Variants of an antibody Fv against a bacterial HigA family addiction module antidote protein

Target, HigA family antidote protein: MTTEQLTSIHPGEILLEDFIKQLGVSQYRLCKDISVQPRRINQIVRGERSITAETALRLSRYFGTSDRSWLNLNSL

Starting Fv (heavy chain H: and light chain L:, each numbered sequentially): VH: QVQLVQSGAEVKKPGASVKVSCKAFGYNFTSGLMHWVRQAPGQGLEWVGWIFPHRDETRYAQKFQGRVTMTRDTSISTAYMELSRLRSDDTAVYYCARTSFYPFSRFESWGQGTMVTVSS VL: DIQMTQSPSSVSASVGDRVTIACQASQYISYMLNWYQQRPGKAPQLLIYKASNLHSGVPSRFSGSGSGTDFTLTINSLQPEDFATYYCQQHSEIPITFGGGTKLEIK

Computed backbone of the complex, before any changes:
């Protein structure tokens, strides 16, 4: 068994586990609050879509993180 | 270095209210969540709720809903927890505890605790 | 709500002993579990996050294992400063819940 999940952090996993779950908000509610289509957030969380600059900005404003924090995570 | 400094001990009668403060140092106060956790004498830890200072949003454990109010003043990096209609079983040490969102959800910084004693 | 059941509630041990503390979640929480140490009269301090990762500055004699619903904290070669109360805590969902605690006492 590998430990890749413990040593590798994907942007969608970070969004789900460290942000969404910590706040206890639904993906749907988050999407309404940041004006992003639910499918886009769902695809990001599932690792099927990268975080675009537009989405990163909206996430950063919502969570109070830096404007570039989500884009920097894409390069992991 | 991150530091959370809480207000001093309080002695209250049943039916009164208490407001505990938690002043934050050494990090951006609006980054992450401020949790409140209490511990009755000789007992375990019980989560009361959190405030998200950036959005001024709160979540409370159901047990405290309707009796607790969490607020903040970002200009002085201070979070507050007010508990009303106090009863003797509210006697506990009340801690503030901070999480950052990234990289991990964990209570890595705790205040020193505020003893609230409710007695007739 | 996720209930966290911790066992044993207390254990007596000697310096140098190996101690194992169990924590069970009432539903699947993946690896979203933290361990805290609380010395008498002090605030809790983080030991382990995400089931098995040592927090900065925590001695390597502490280790955590498990995923899903069953988790274990192990302390190898107990030291005098390790006599404290230990709590597990899930962060899979709110409300945040803690185990009932395990008091580790000197024999």
């Amino acid at each position: 068994m590998t430990t890749e999940q413990l040593t590798s952090i994907h942007p969608g996993e970070i969004l789900l586990e460290d942000f969404i779950k910590q706040l206890g908000v639904s993906q749907y509610r988050l999407c309404k609050d940041i004006s992003v289509q639910p499918r886009r957030i769902n695809q990001i969380v599932r690792g099927e879509r990268s975080i675009t600059a537009e989405t990163a900005l909206r996430l950063s404003r919502y969570f109070g993180t830096s404007d570039r924090s989500w884009l920097n995570l894409n390069s992991l | 270095q991150v530091q959370l400094v809480q207000s001093g001990a309080e002695v209250k009668k049943p039916g009164a209210s208490v407001k505990v403060s938690c002043k934050a140092f050494g990090y951006n106060f609006t980054s992450g969540l401020m949790h409140w956790v209490r511990q009755a004498p000789g007992q375990g830890l019980e989560w009361v709720g959190w405030i998200f200072p950036h959005r001024d949003e709160t979540r409370y454990a159901q047990k405290f809903q309707g009796r607790v109010t969490m607020t903040r003043d970002t200009s002085i990096s201070t979070a507050y927890m007010e508990l009303s209609r106090l009863r003797s079983d509210d006697t506990a040490v009340y801690y503030c505890a901070r999480t950052s969102f990234y990289p991990f959800s964990r209570f890595e910084s705790w205040g020193q605790g505020t003893m609230v004693t409710v007695s007739s | 709500d996720i209930q966290m059941t911790q066992s044993p509630s207390s254990v007596s041990a000697s310096v140098g002993d190996r101690v194992t503390i169990a924590c069970q979640a009432s539903q699947y929480i993946s690896y979203m579990l933290n361990w805290y140490q609380q010395r008498p009269g002090k605030a809790p301090q983080l030991l382990i996050y995400k089931a098995s990762n040592l927090h900065s500055g925590v001695p390597s004699r502490f280790s955590g294992s498990g995923s899903g619903t069953d988790f274990t904290l192990t302390i190898n070669s107990l030291q005098p400063e390790d006599f404290a109360t230990y709590y597990c805590q899930q962060h899979s969902e709110i409300p945040i819940t803690f185990g009932g605690g395990t008091k580790l006492e000197i024999k």

All structures and effects described here were computationally predicted rather than measured.

Candidate 1, H:L33Y/T99N/F104E, was built from the starting Fv, the initial parent sequence. There, H:Leu33 lay against target Gln22 and Leu23, H:Thr99 hydrogen-bonded to target Gln22, and H:Phe104 grazed target Asp18. The variant was predicted to be a far weaker binder. It could not be placed reliably on the target, leaving the cause unresolved.

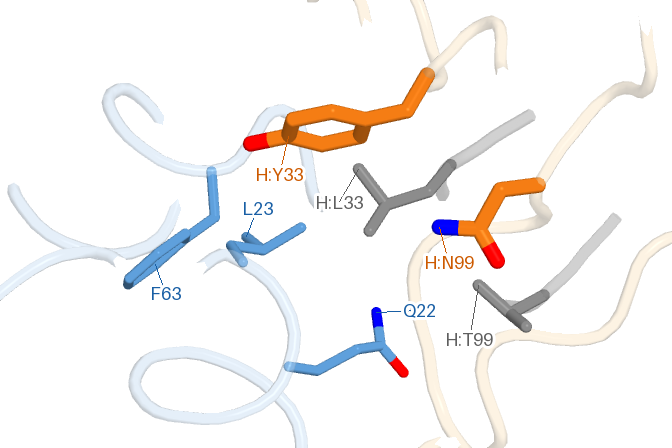
H:L33Y/T99N near target Gln22, Leu23 and Phe63, with old side chains gray, new ones orange and target residues blue. These views use one predicted model apiece and draw its polar contacts as dashes; the text counts only contacts that most of the models share.

Candidate 2, H:L33V/P103N, shortened the same leucine and replaced a proline that lightly touched target Asp18. Its computed affinity was far below that of the parent sequence, and no dependable binding mode emerged. Both candidates so far had removed H:Leu33, suggesting that its fit mattered, although neither isolated it.

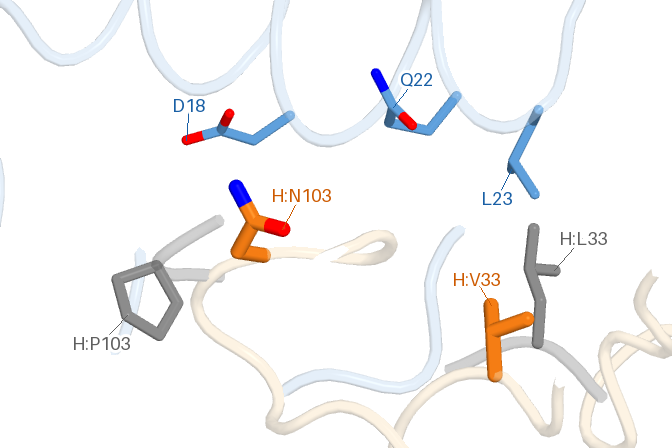
H:L33V/P103N with target Asp18, Gln22 and Leu23.

Candidate 3, H:P103S, changed only the proline beside target Asp18. The mutation did not appreciably alter predicted affinity and was not retained. The serine hydrogen-bonded to target Asp18, and the Fv shifted, bringing H:Phe104 onto target Phe19, Gln22 and the Asp18 backbone. These gains were probably offset as H:Leu33 and H:Thr99 left target Gln22 and H:Phe101 left target Phe19.

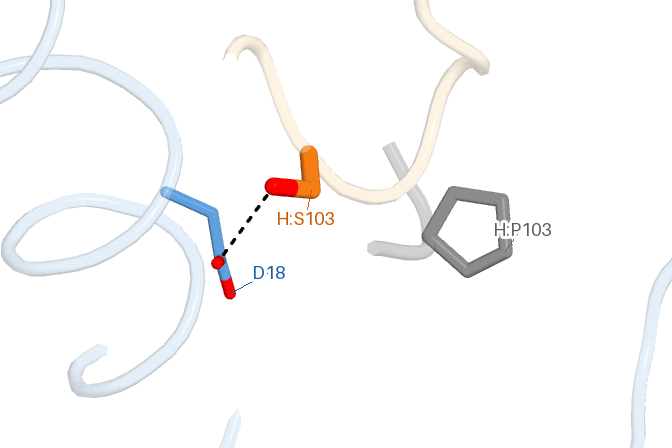
H:P103S with target Asp18, the old binder superimposed on the new pose.

Candidate 4 carried H:R59E/F101Y. H:Arg59 had grazed target Leu23, while H:Phe101 had nestled among target Phe19, Gln22, Leu23 and Phe63. The modelled complex appeared far less stable than that of the parent sequence. Its geometry was too uncertain to implicate either the charge reversal or the added hydroxyl.

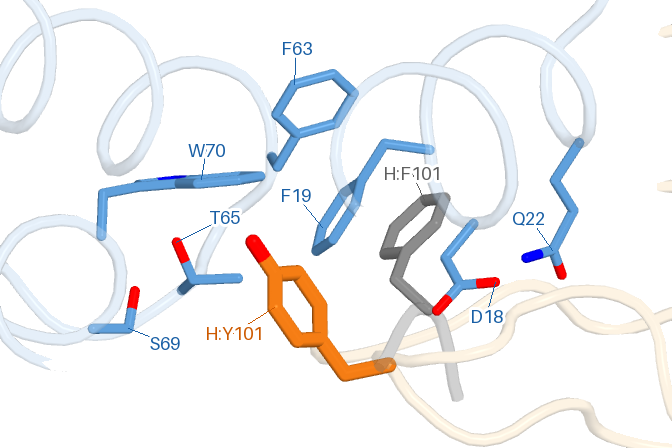
H:F101Y superimposed on the earlier pose, near target Phe19, Gln22, Phe63 and Thr65.

In candidate 5, H:H54N/E57K, the original histidine had hydrogen-bonded to the target Arg61 backbone and rested on target Phe63 and Gly64, and the glutamate had brushed target Tyr62. The pair made predicted binding much weaker. No reliable complex was obtained to explain why.

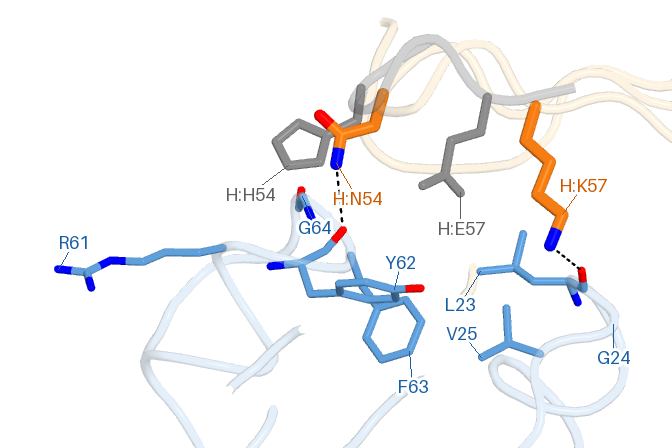
H:H54N/E57K with target Arg61, Tyr62, Phe63 and Gly64.

Candidate 6, H:F101E, put a carboxylate in place of the ring contacting target Phe19, Gln22, Leu23 and Phe63. It was predicted to leave the binder about equally potent and was not retained. The glutamate lay against target Thr65 and hydrogen-bonded to the target Ser66 backbone. H:Leu33 packing and the H:Thr99 and H:Ser105 hydrogen bonds to target Gln22 were lost, but H:Phe104 moved onto target Phe19 and Gln22, apparently standing in for the missing ring.

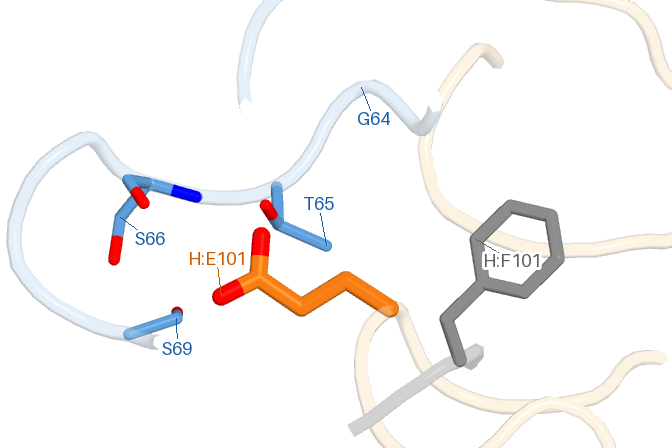
H:F101E with target Thr65 and Ser66, the old binder superimposed on the new pose.

Candidate 7, H:E57M/F101E/Y102E, was built from the still unchanged parent sequence. It replaced the glutamate near target Tyr62, the same phenylalanine, and a tyrosine lying against target Ile14, Phe19 and Leu73. It was the stronger binder in the prediction and became the parent sequence. In a shifted pose, H:Glu102 contacted target Thr65 and hydrogen-bonded to target Ser69, while H:Met57 and H:Glu101 made only glancing contacts. H:Phe104 gained target Phe19 and a backbone-to-backbone hydrogen bond with target Asp18, and the same target Gln22 contacts were lost as in candidate 6. Because H:F101E alone was neutral, the gain presumably required at least one of the other mutations.

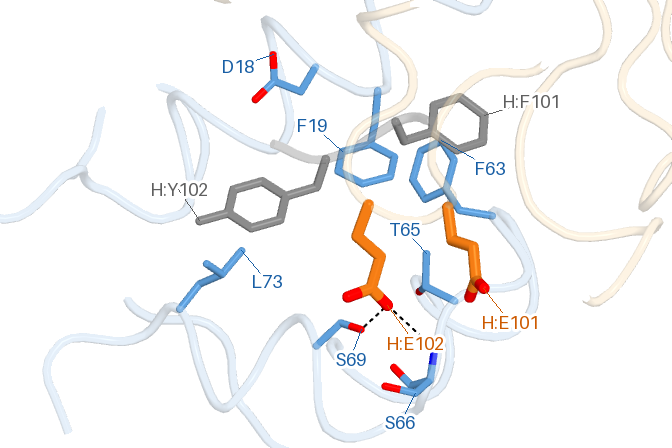
H:F101E/Y102E with target Phe19, Thr65, Ser69 and Leu73.

Candidate 8 revisited H:P103S, with the proline now resting on target Asp18 and Phe19. Its computed affinity was higher than that of the parent sequence, and the mutation was kept. The serine again hydrogen-bonded to target Asp18. H:Glu101 engaged target Thr65 and the Ser66 backbone, while H:Glu102 released target Thr65 and Ser69. The serine may have helped here because the contacts it cost in candidate 3 had already been given up.

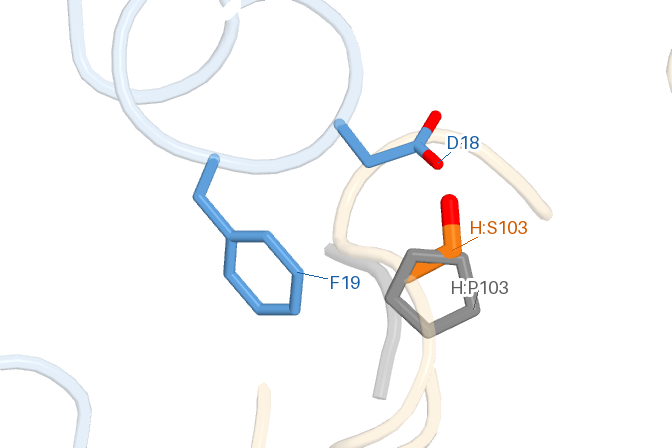
H:P103S with target Asp18 and Phe19.

Candidate 9, H:R59Y/L:I94L, replaced an arginine now hydrogen-bonded to the target Gly24 backbone and an isoleucine grazing target Lys21 and Gln22. The change increased predicted affinity, and both mutations were carried forward. H:Tyr59 lightly touched target Leu23 and Gly24, and L:Leu94 skimmed target Lys21 through Gly24. A better shape match was possible, but such slight contacts did not clearly explain the gain.

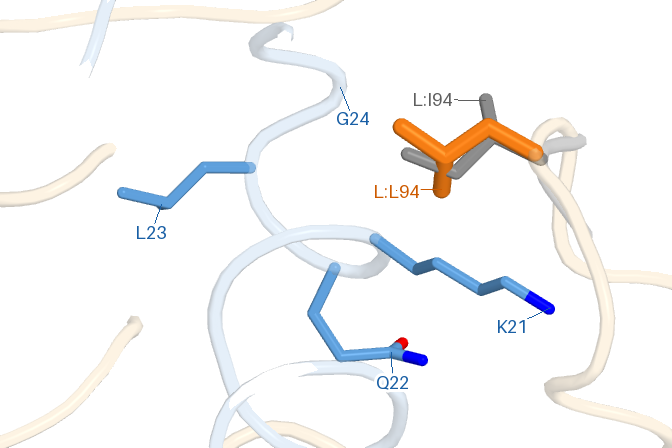
L:I94L with target Lys21, Gln22, Leu23 and Gly24.

Candidate 10, H:F52Y/F104Y, added a hydroxyl to each of two rings lying on target Leu23 and Phe63, with H:Phe104 also covering target Phe19 and Gln22. The modelled complex appeared far less stable than that of the parent sequence. Both rings kept their packing and gained hydrogen bonds to the target backbone around Phe63, while H:Glu101 lost its bond to target Ser66. Stripping water from hydroxyls at this hydrophobic patch may have cost more than the new bonds returned.

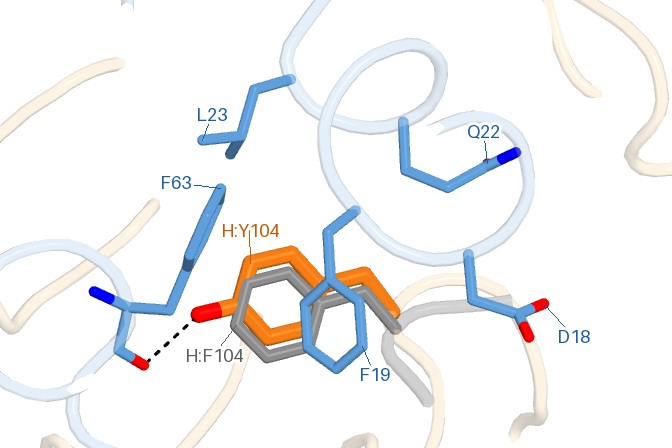
H:F104Y with target Phe19, Gln22, Leu23 and Phe63.

Candidate 11, L:S92A, removed the hydroxyl from a serine in marginal contact with target Glu17 and Lys21. It made predicted binding essentially no different and was not retained. Alanine made the same faint contacts, suggesting that the hydroxyl contributed little.

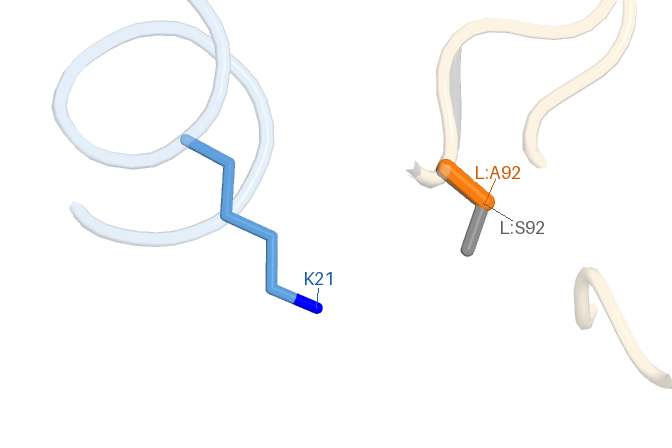
L:S92A with target Lys21.

Candidate 12, H:S31T, added a methyl group to a residue just reaching target Gly64. The binder was predicted to remain about equally potent, and the parent sequence was kept. Threonine stayed similarly peripheral, and new packing of L:Tyr31 and L:Met32 against target Glu13 brought no evident benefit.

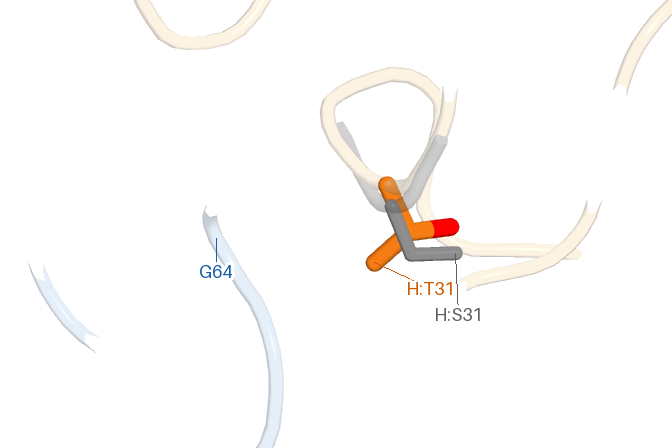
H:S31T with target Gly64.

Candidate 13, H:F107I, altered the parent sequence at a position with no persistent target contact. It was computed to be neither stronger nor weaker and was set aside. Isoleucine likewise stayed off the target. H:Glu101 lost its contacts with target Thr65 and Ser66, which suggested that these were dispensable.

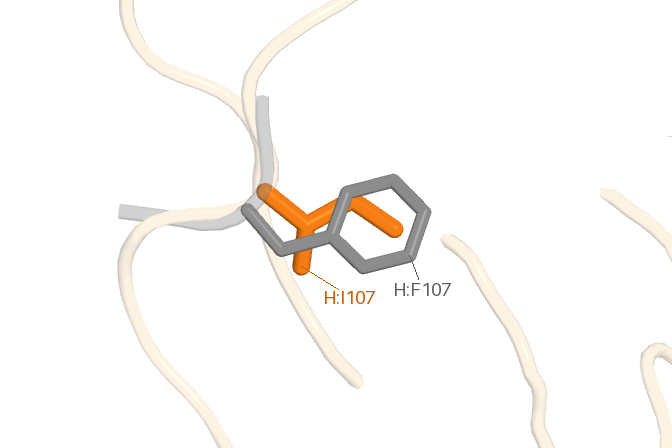
H:F107I, with no target residue close enough to be drawn.

Candidate 14 carried H:S103D/H:F104H/L:S92T. H:Ser103 had hydrogen-bonded to target Asp18, H:Phe104 had covered the target's hydrophobic patch, and L:Ser92 had brushed target Glu17 and Lys21. Predicted affinity was far lower than that of the parent sequence. H:Asp103 placed a negative charge beside target Asp18, and H:His104 no longer reached target Leu23 or Phe63. Hydrogen bonds from H:Ser105 to target Asp18 and H:Glu101 to target Ser66 disappeared, while L:Thr92 remained peripheral. Charge repulsion and reduced hydrophobic cover were both plausible causes.

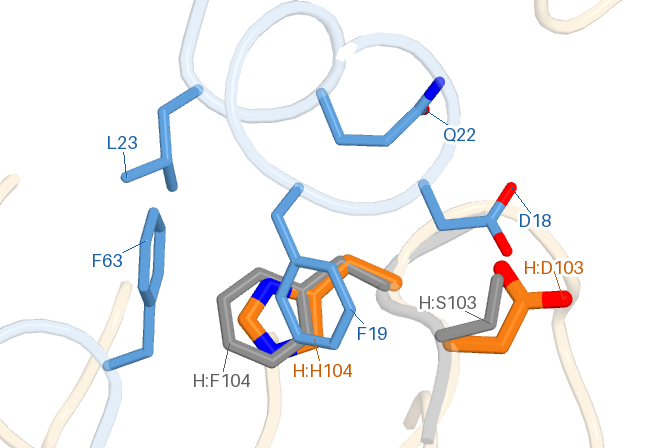
H:S103D/F104H with target Asp18, Phe19, Leu23 and Phe63.

Candidate 15, H:H54F/R55L, replaced the histidine bonded to the target Arg61 backbone and an arginine lying against target Tyr62. The change decreased predicted affinity. H:Phe54 spread over target Arg61 through Gly64 without the hydrogen bond, and H:Leu55 still contacted target Tyr62. Together with candidate 5, this suggested a preference for histidine at H:54, though that position was never mutated alone.

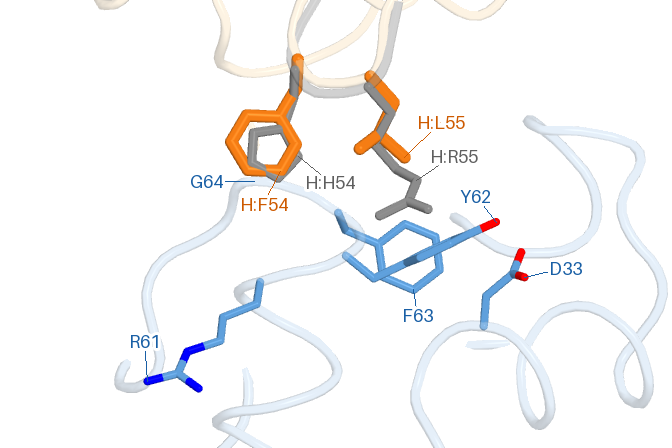
H:H54F/R55L with target Arg61, Tyr62, Phe63 and Gly64.

The best design was candidate 9, which carried H:E57M/R59Y/F101E/Y102E/P103S and L:I94L. It had a confidently modelled interface and was predicted to bind far better than the starting Fv.

Its sequence was: VH: QVQLVQSGAEVKKPGASVKVSCKAFGYNFTSGLMHWVRQAPGQGLEWVGWIFPHRDMTYYAQKFQGRVTMTRDTSISTAYMELSRLRSDDTAVYYCARTSEESFSRFESWGQGTMVTVSS VL: DIQMTQSPSSVSASVGDRVTIACQASQYISYMLNWYQQRPGKAPQLLIYKASNLHSGVPSRFSGSGSGTDFTLTINSLQPEDFATYYCQQHSELPITFGGGTKLEIK

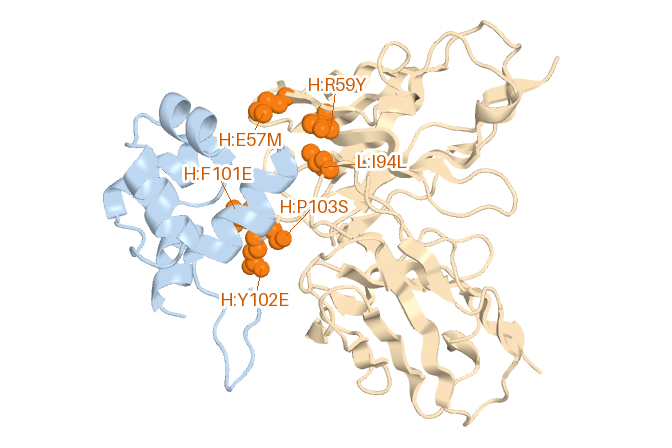
The final complex, with the target pale blue, the binder pale orange and side chains differing from the start as orange spheres.

Overall, the predictions favored nonpolar cover for target Phe19, Leu23 and Phe63, supplied by H:Phe104 together with H:Leu33, H:Trp50 and H:Phe52. At target Asp18 they favored small hydrogen-bond donors and a complementary charge, namely H:Ser103, H:Ser105 and a salt bridge from L:Lys50. Around these sites, H:Trp50 and L:His91 hydrogen-bonded to target Gln22, H:His54 to the target Arg61 backbone and L:Tyr31 to target Glu13. Glutamates at H:101 and H:102 suited this arrangement as part of a combination with H:Met57, after which H:Ser103 became beneficial. Conservative mutations at H:31, H:107 and L:92 made little difference.

The predictions disfavored variants that put more polar rings at H:52 and H:104, set an acid beside target Asp18, or replaced H:Leu33 or H:His54, although each of these cautions rested on mutations made in combination.